Researcher: An aspartate sits among hydrophobic and aromatic residues at the binding site of our target, a sulfatase-modifying factor enzyme-like domain-containing protein.

The target sequence, possibly a single domain, is: MTIKIEMVEIPASQDQGISSFKIGKYTITQAQYEAVIGTNPSHFQGNPQNPVESVSYDDAQVFCQKLSQITGKTYRLPTEAEWEYACRAGTTTKYYFGDDVNQLEDYAWYCGNSEGTTHPVGLKLSNAWGLYDMHGNVWEWCIDKCLRGGSWGDIPYFCRSVISDDFGHGDSLNTLGFRVVCDN

The starting minibinder is: MIGYKDLTPELKEDIKEFLENGEAGDPKSIIMALNSEDEEDREEGREYYYEYRDRKPKRLRDLFDEILE

How does E44M, in the binder's third helix, fare?

Modeller: It ranks about the same. Like every structure and outcome here, that is a computed prediction, untested by experiment. Binder E44 lies against target I155 and Y157 and hydrogen-bonds to the Y157 backbone. Methionine gives up that bond but adds contact with target P156, which may compensate. The starting sequence remains the working design.

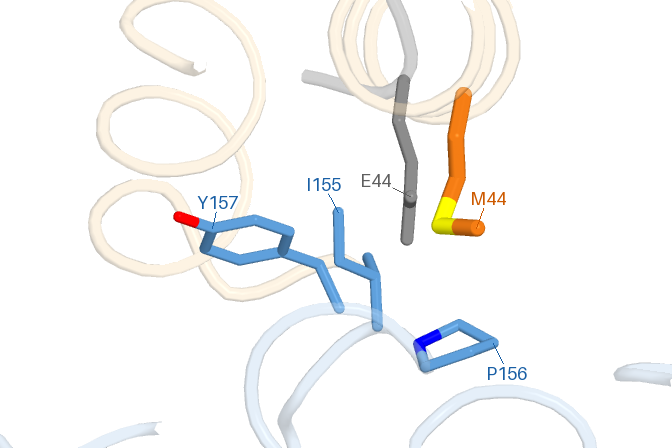
E44M beside target I155, P156 and Y157, with the old side chain gray, the new one orange and target residues blue. Only one of the repeated predictions is pictured each time, with dashes for its possible hydrogen bonds; the description keeps to bonds found in a majority of the models.

Researcher: What about S29F, in the second helix?

Modeller: The mutant ranks lower. Binder S29 hydrogen-bonds to target D154 and nestles against F158. With phenylalanine, the binder cannot be placed reliably, perhaps because the ring is too large for that space.

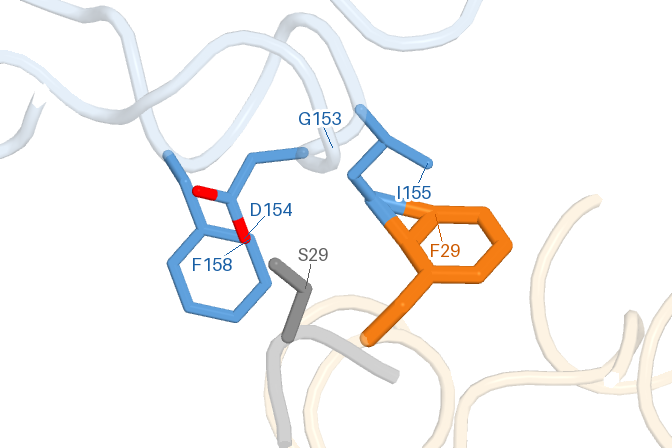
S29F with target G153, D154, I155 and F158.

Researcher: And D26N, in the loop before that helix?

Modeller: The modelled interface improves greatly. Binder D26 makes a backbone-to-backbone hydrogen bond with target G153, but holds its negative charge near target D154. Asparagine keeps the backbone bond and hydrogen-bonds to D154, so a neutral amide of similar size probably turns repulsion into attraction. Binder S29 also gains a bond to the target's I155 backbone. D26N enters the working design.

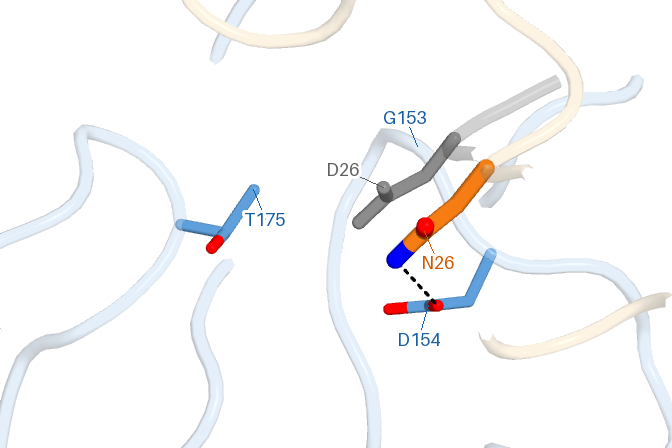
D26N with target G153, D154 and T175.

Researcher: What does G22K/K28S do, in that loop and the second helix?

Modeller: Predicted affinity is lower. Lysine at 22 rests on target F44 and G116, which glycine only grazes. Serine at 28, however, loses the salt bridge to target D165 and the contact with F167. That loss may outweigh the gain, though this pair alone cannot separate them.

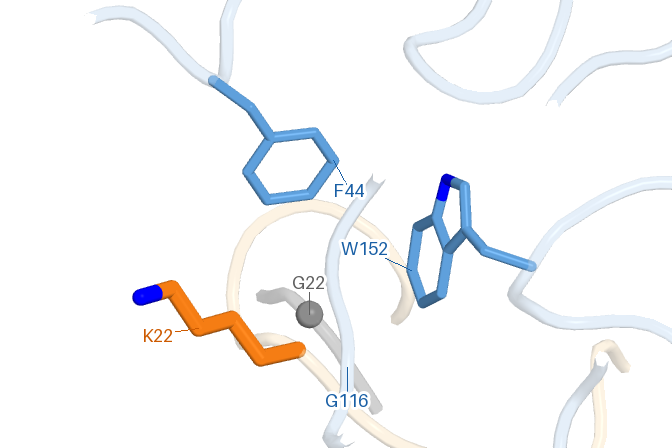
G22K with target F44, G116 and W152.

Researcher: How about K16I/A33R, in the first and second helices?

Modeller: It ranks far lower. In the working design, binder K16 touches target L173 and A33 sits against target Y157. The mutant has no dependable docked arrangement. Arginine might crowd Y157, but either mutation could be responsible.

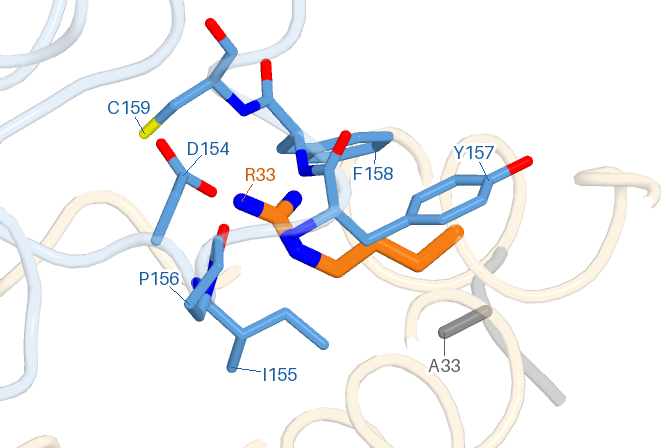
A33R laid onto the earlier design's pose, near target I155, Y157 and F158.

Researcher: And A33K/E44T, in the second and third helices?

Modeller: The modelled interaction gets much weaker, and the binder's placement is uncertain. Lysine puts a long, charged chain where alanine meets target Y157. Threonine is probably too short to replace E44, which in the working design spans target I155 to Y157 and forms a salt bridge with R160. Neither effect is isolated.

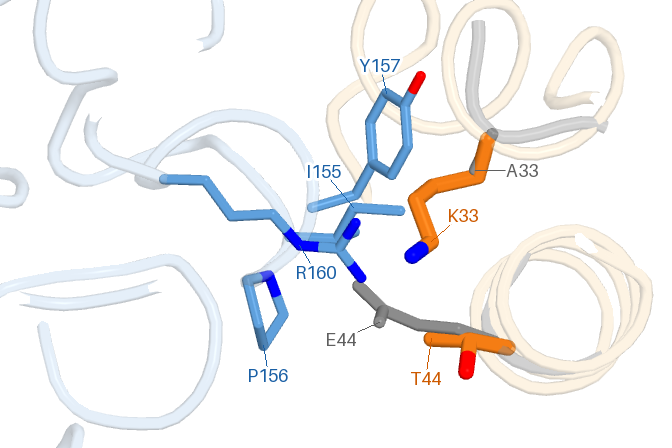
A33K/E44T laid onto the earlier design's pose, with target I155, P156, Y157 and R160.

Researcher: What happens with E20I/I30W, in the first and second helices?

Modeller: The modelled interface deteriorates sharply. The backbone hydrogen bond at binder position 20 moves from target H43 to N174, while tryptophan at 30 touches target I155 as isoleucine does. Elsewhere, binder L19, A24 and E44 lose their packing against target T175, C111 and Y157, respectively. The bulky ring may shift the binder, though E20I could contribute.

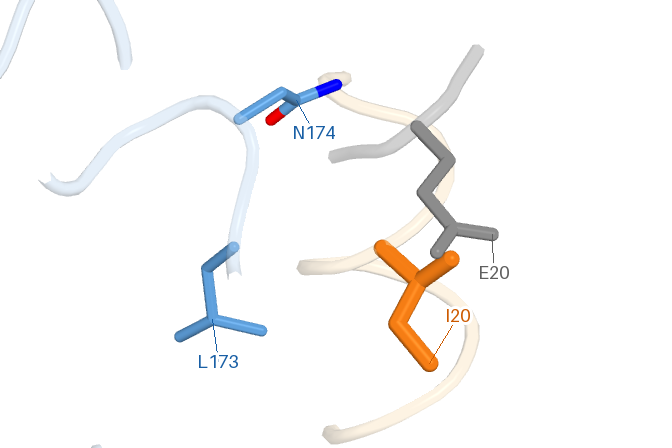
E20I with target L173 and N174.

Researcher: What about N26G/E44Y, in the loop and third helix?

Modeller: Predicted affinity is far lower, with no trustworthy pose. Glycine removes the amide that bonds to target D154, and tyrosine removes the charge that pairs with target R160. Both losses are plausible causes.

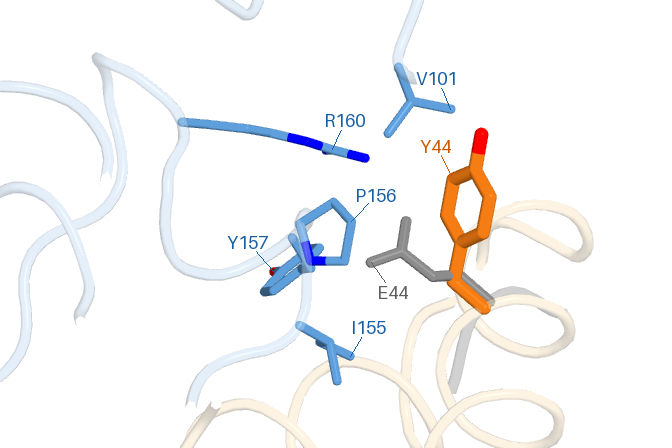
E44Y laid onto the earlier design's pose, near target I155, P156, Y157 and R160.

Researcher: And Y52R, further along the third helix?

Modeller: That ranks lower. Binder Y52 leans on target C111 and hydrogen-bonds to its backbone, whereas arginine hardly reaches it. The cost could come from losing those contacts or from introducing a long, positive side chain.

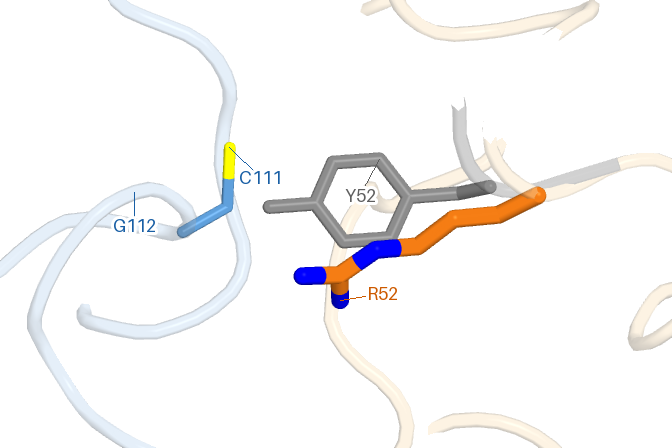
Y52R with target C111 and G112.

Researcher: What does K28S do alone?

Modeller: The modelled interaction gets weaker. Serine again loses target D165 and F167 and only brushes F158, while binder S29 loses its bond to the target's I155 backbone. This mutation could therefore account for the G22K/K28S result.

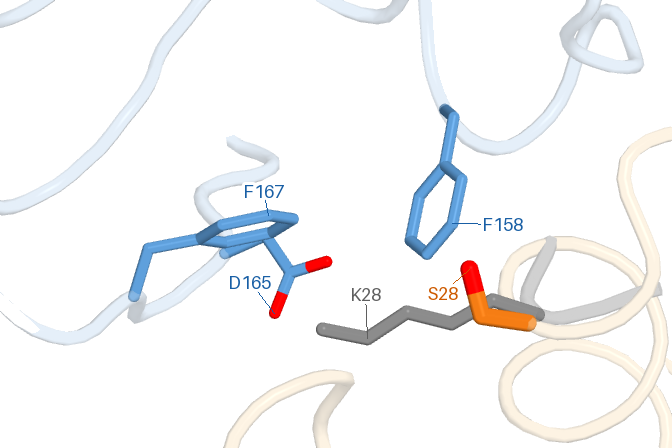
K28S with target F158, D165 and F167.

Researcher: And K28M at the same position?

Modeller: Predicted affinity is essentially unchanged. Methionine also gives up the salt bridge and only skims target F158 and D165, so the charge appears dispensable. A long side chain may be what matters, though the contacts do not clearly explain its advantage over serine. The working design keeps K28.

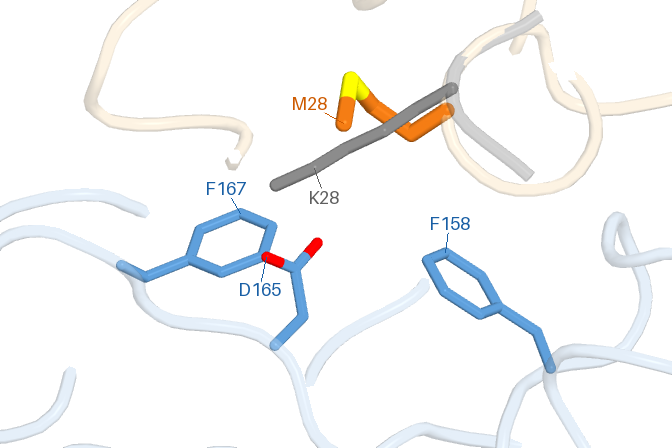
K28M with target F158, D165 and F167.

Researcher: How does Y52N compare with the working design?

Modeller: It ranks about level, although asparagine makes no lasting target contact. Tyrosine's hold on target C111 thus seems optional, and the Y52R penalty more likely reflects arginine's own charge or length. Y52 stays.

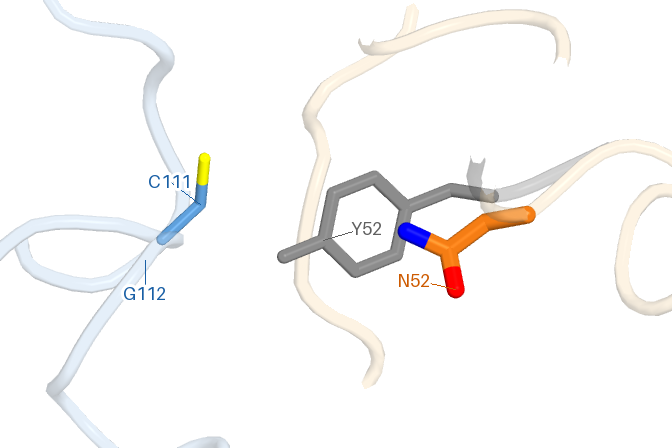
Y52N with target C111 and G112.

Researcher: What about Y48L, one helical turn earlier?

Modeller: The modelled interface deteriorates severely. Binder Y48 bridges target C111, I155 and P156, and with leucine no reliable pose emerges. The broad aromatic ring probably covers this nonpolar patch in a way that a shorter, branched chain cannot.

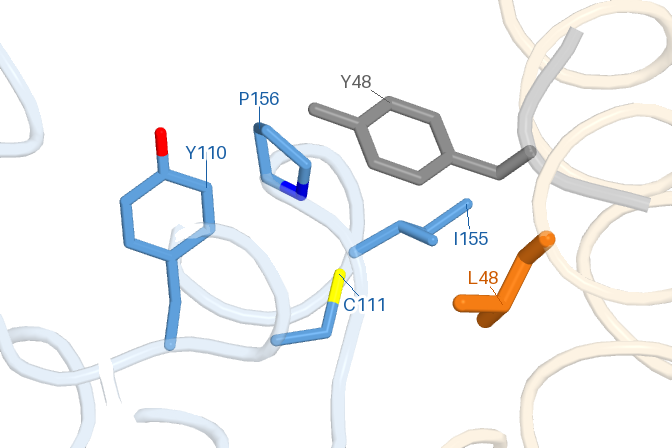
Y48L with target Y110, C111, I155 and P156.

Researcher: And S36V/Y52G, in the loop after the second helix and in the third helix?

Modeller: This mutant ranks far lower, and its docking is unresolved. Binder S36 only grazes target Y157, and Y52N shows that the target C111 contact can go, so contacts explain little. Glycine may destabilize the helix, or valine may strain the loop.

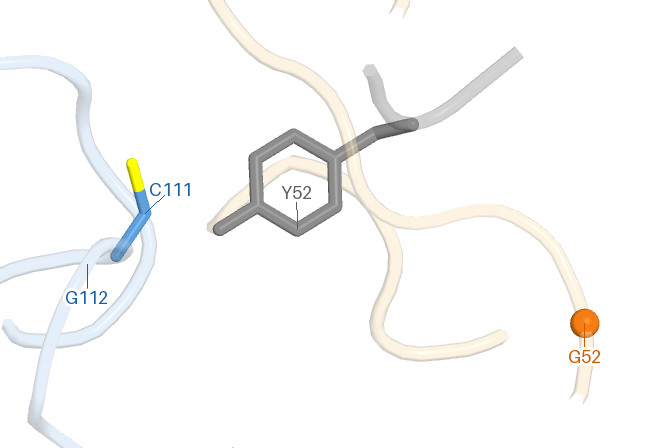
Y52G laid onto the earlier design's pose, with target C111 and G112.

Researcher: What comes of S29I/Y52H?

Modeller: Predicted affinity is much lower, with no settled placement. Isoleucine removes the hydroxyl from binder S29, a residue that bonds to target D154 and the I155 backbone, while histidine replaces the ring against target C111. Crowding at 29 would agree with S29F, but histidine's share is unknown.

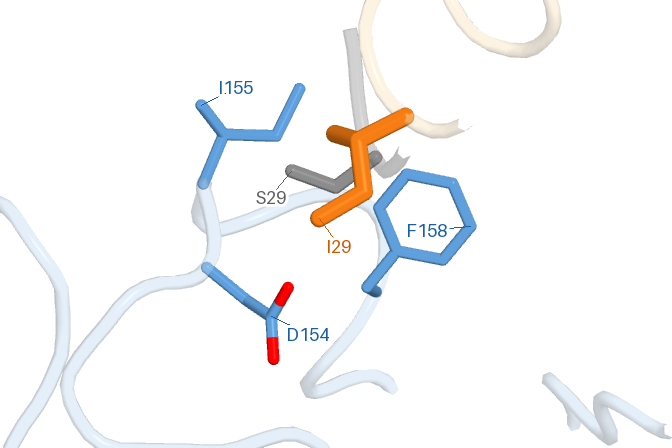
S29I with target D154, I155 and F158.

Researcher: How about G25A/M32E, in the loop and second helix?

Modeller: The modelled interaction gets much stronger. Binder G25 has a backbone hydrogen bond with target G153, while alanine instead rests against C111. At 32, glutamate touches target F158 as methionine does. The added methyl may fill a gap or steady the loop, but neither mutation can be credited alone. Both join D26N in the working design.

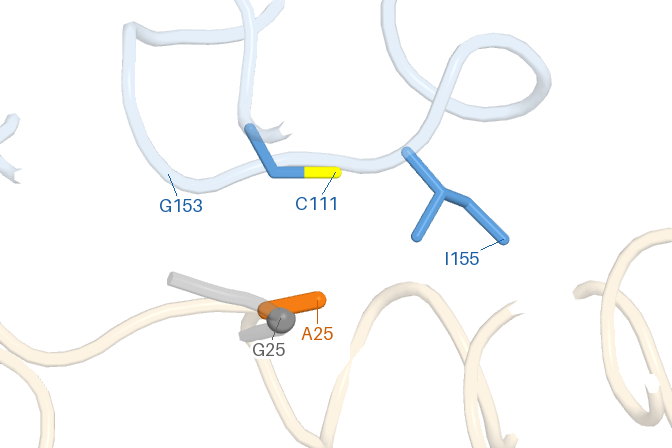
G25A with target C111, G153 and I155.

Researcher: And L19I/Y50E, in the first and third helices?

Modeller: The ranking hardly moves. Isoleucine at 19 trades a backbone hydrogen bond with target N174 for packing against W152, possibly an even exchange. Position 50 has no persistent target contact either way. Neither mutation is kept.

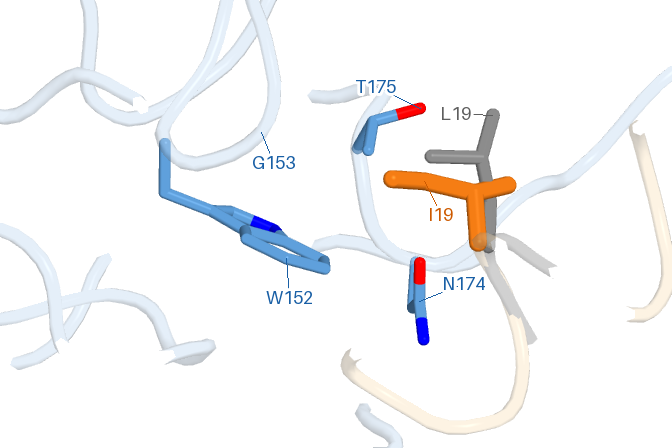
L19I with target W152, G153, N174 and T175.

Researcher: What about L19I/D62E, which also alters the fourth helix?

Modeller: Predicted affinity stays about the same. Position 19 makes the same trade, and neither acidic residue at 62 steadily engages the target. The working design is unchanged.

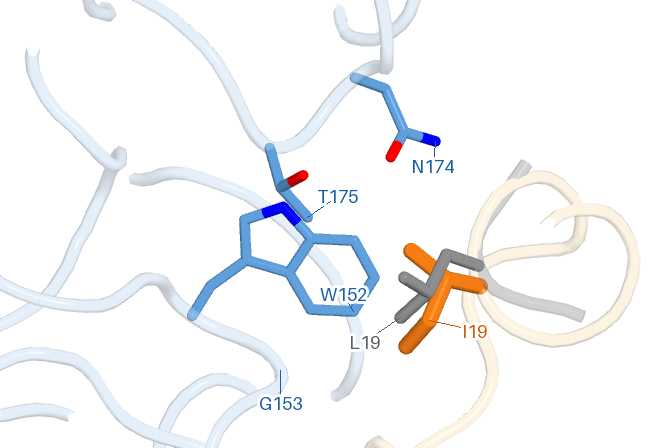
L19I beside target W152, G153, N174 and T175.

Researcher: Which design is best overall?

Modeller: G25A/D26N/M32E ranks far higher than the start and has a confidently predicted interface.

Its sequence is: MIGYKDLTPELKEDIKEFLENGEAANPKSIIEALNSEDEEDREEGREYYYEYRDRKPKRLRDLFDEILE

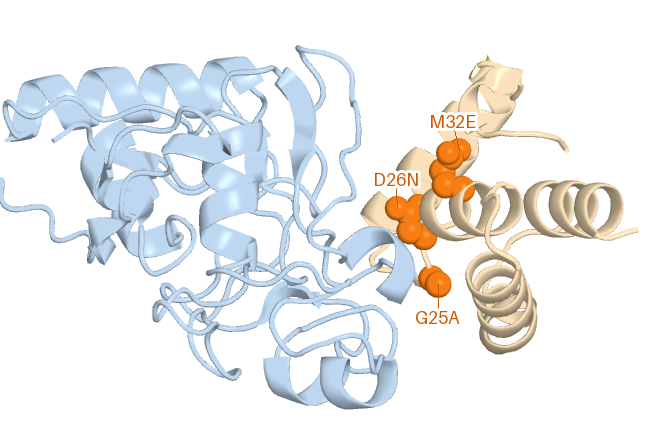
The whole final complex, with the target pale blue, the binder pale orange and the G25A/D26N/M32E side chains as orange spheres.

Researcher: So what does this target want from a binder?

Modeller: The predictions favor a close fit along target G153 to F158 and against C111. Facing target D154, they prefer neutral hydrogen-bonding side chains: asparagine rather than aspartate at binder 26, and a small serine at 29. They also favor tyrosine at 48 over the nonpolar patch, a long side chain at 28, and A25 together with E32. Binder D41 and E44 pair with target R160, although methionine at 44 is tolerated in the starting design.

They disfavor bulk at 29, serine at 28, leucine at 48 and arginine at 52. Long positive residues at 33, tryptophan at 30 and glycine at 52 also look risky, though each appears only alongside another mutation.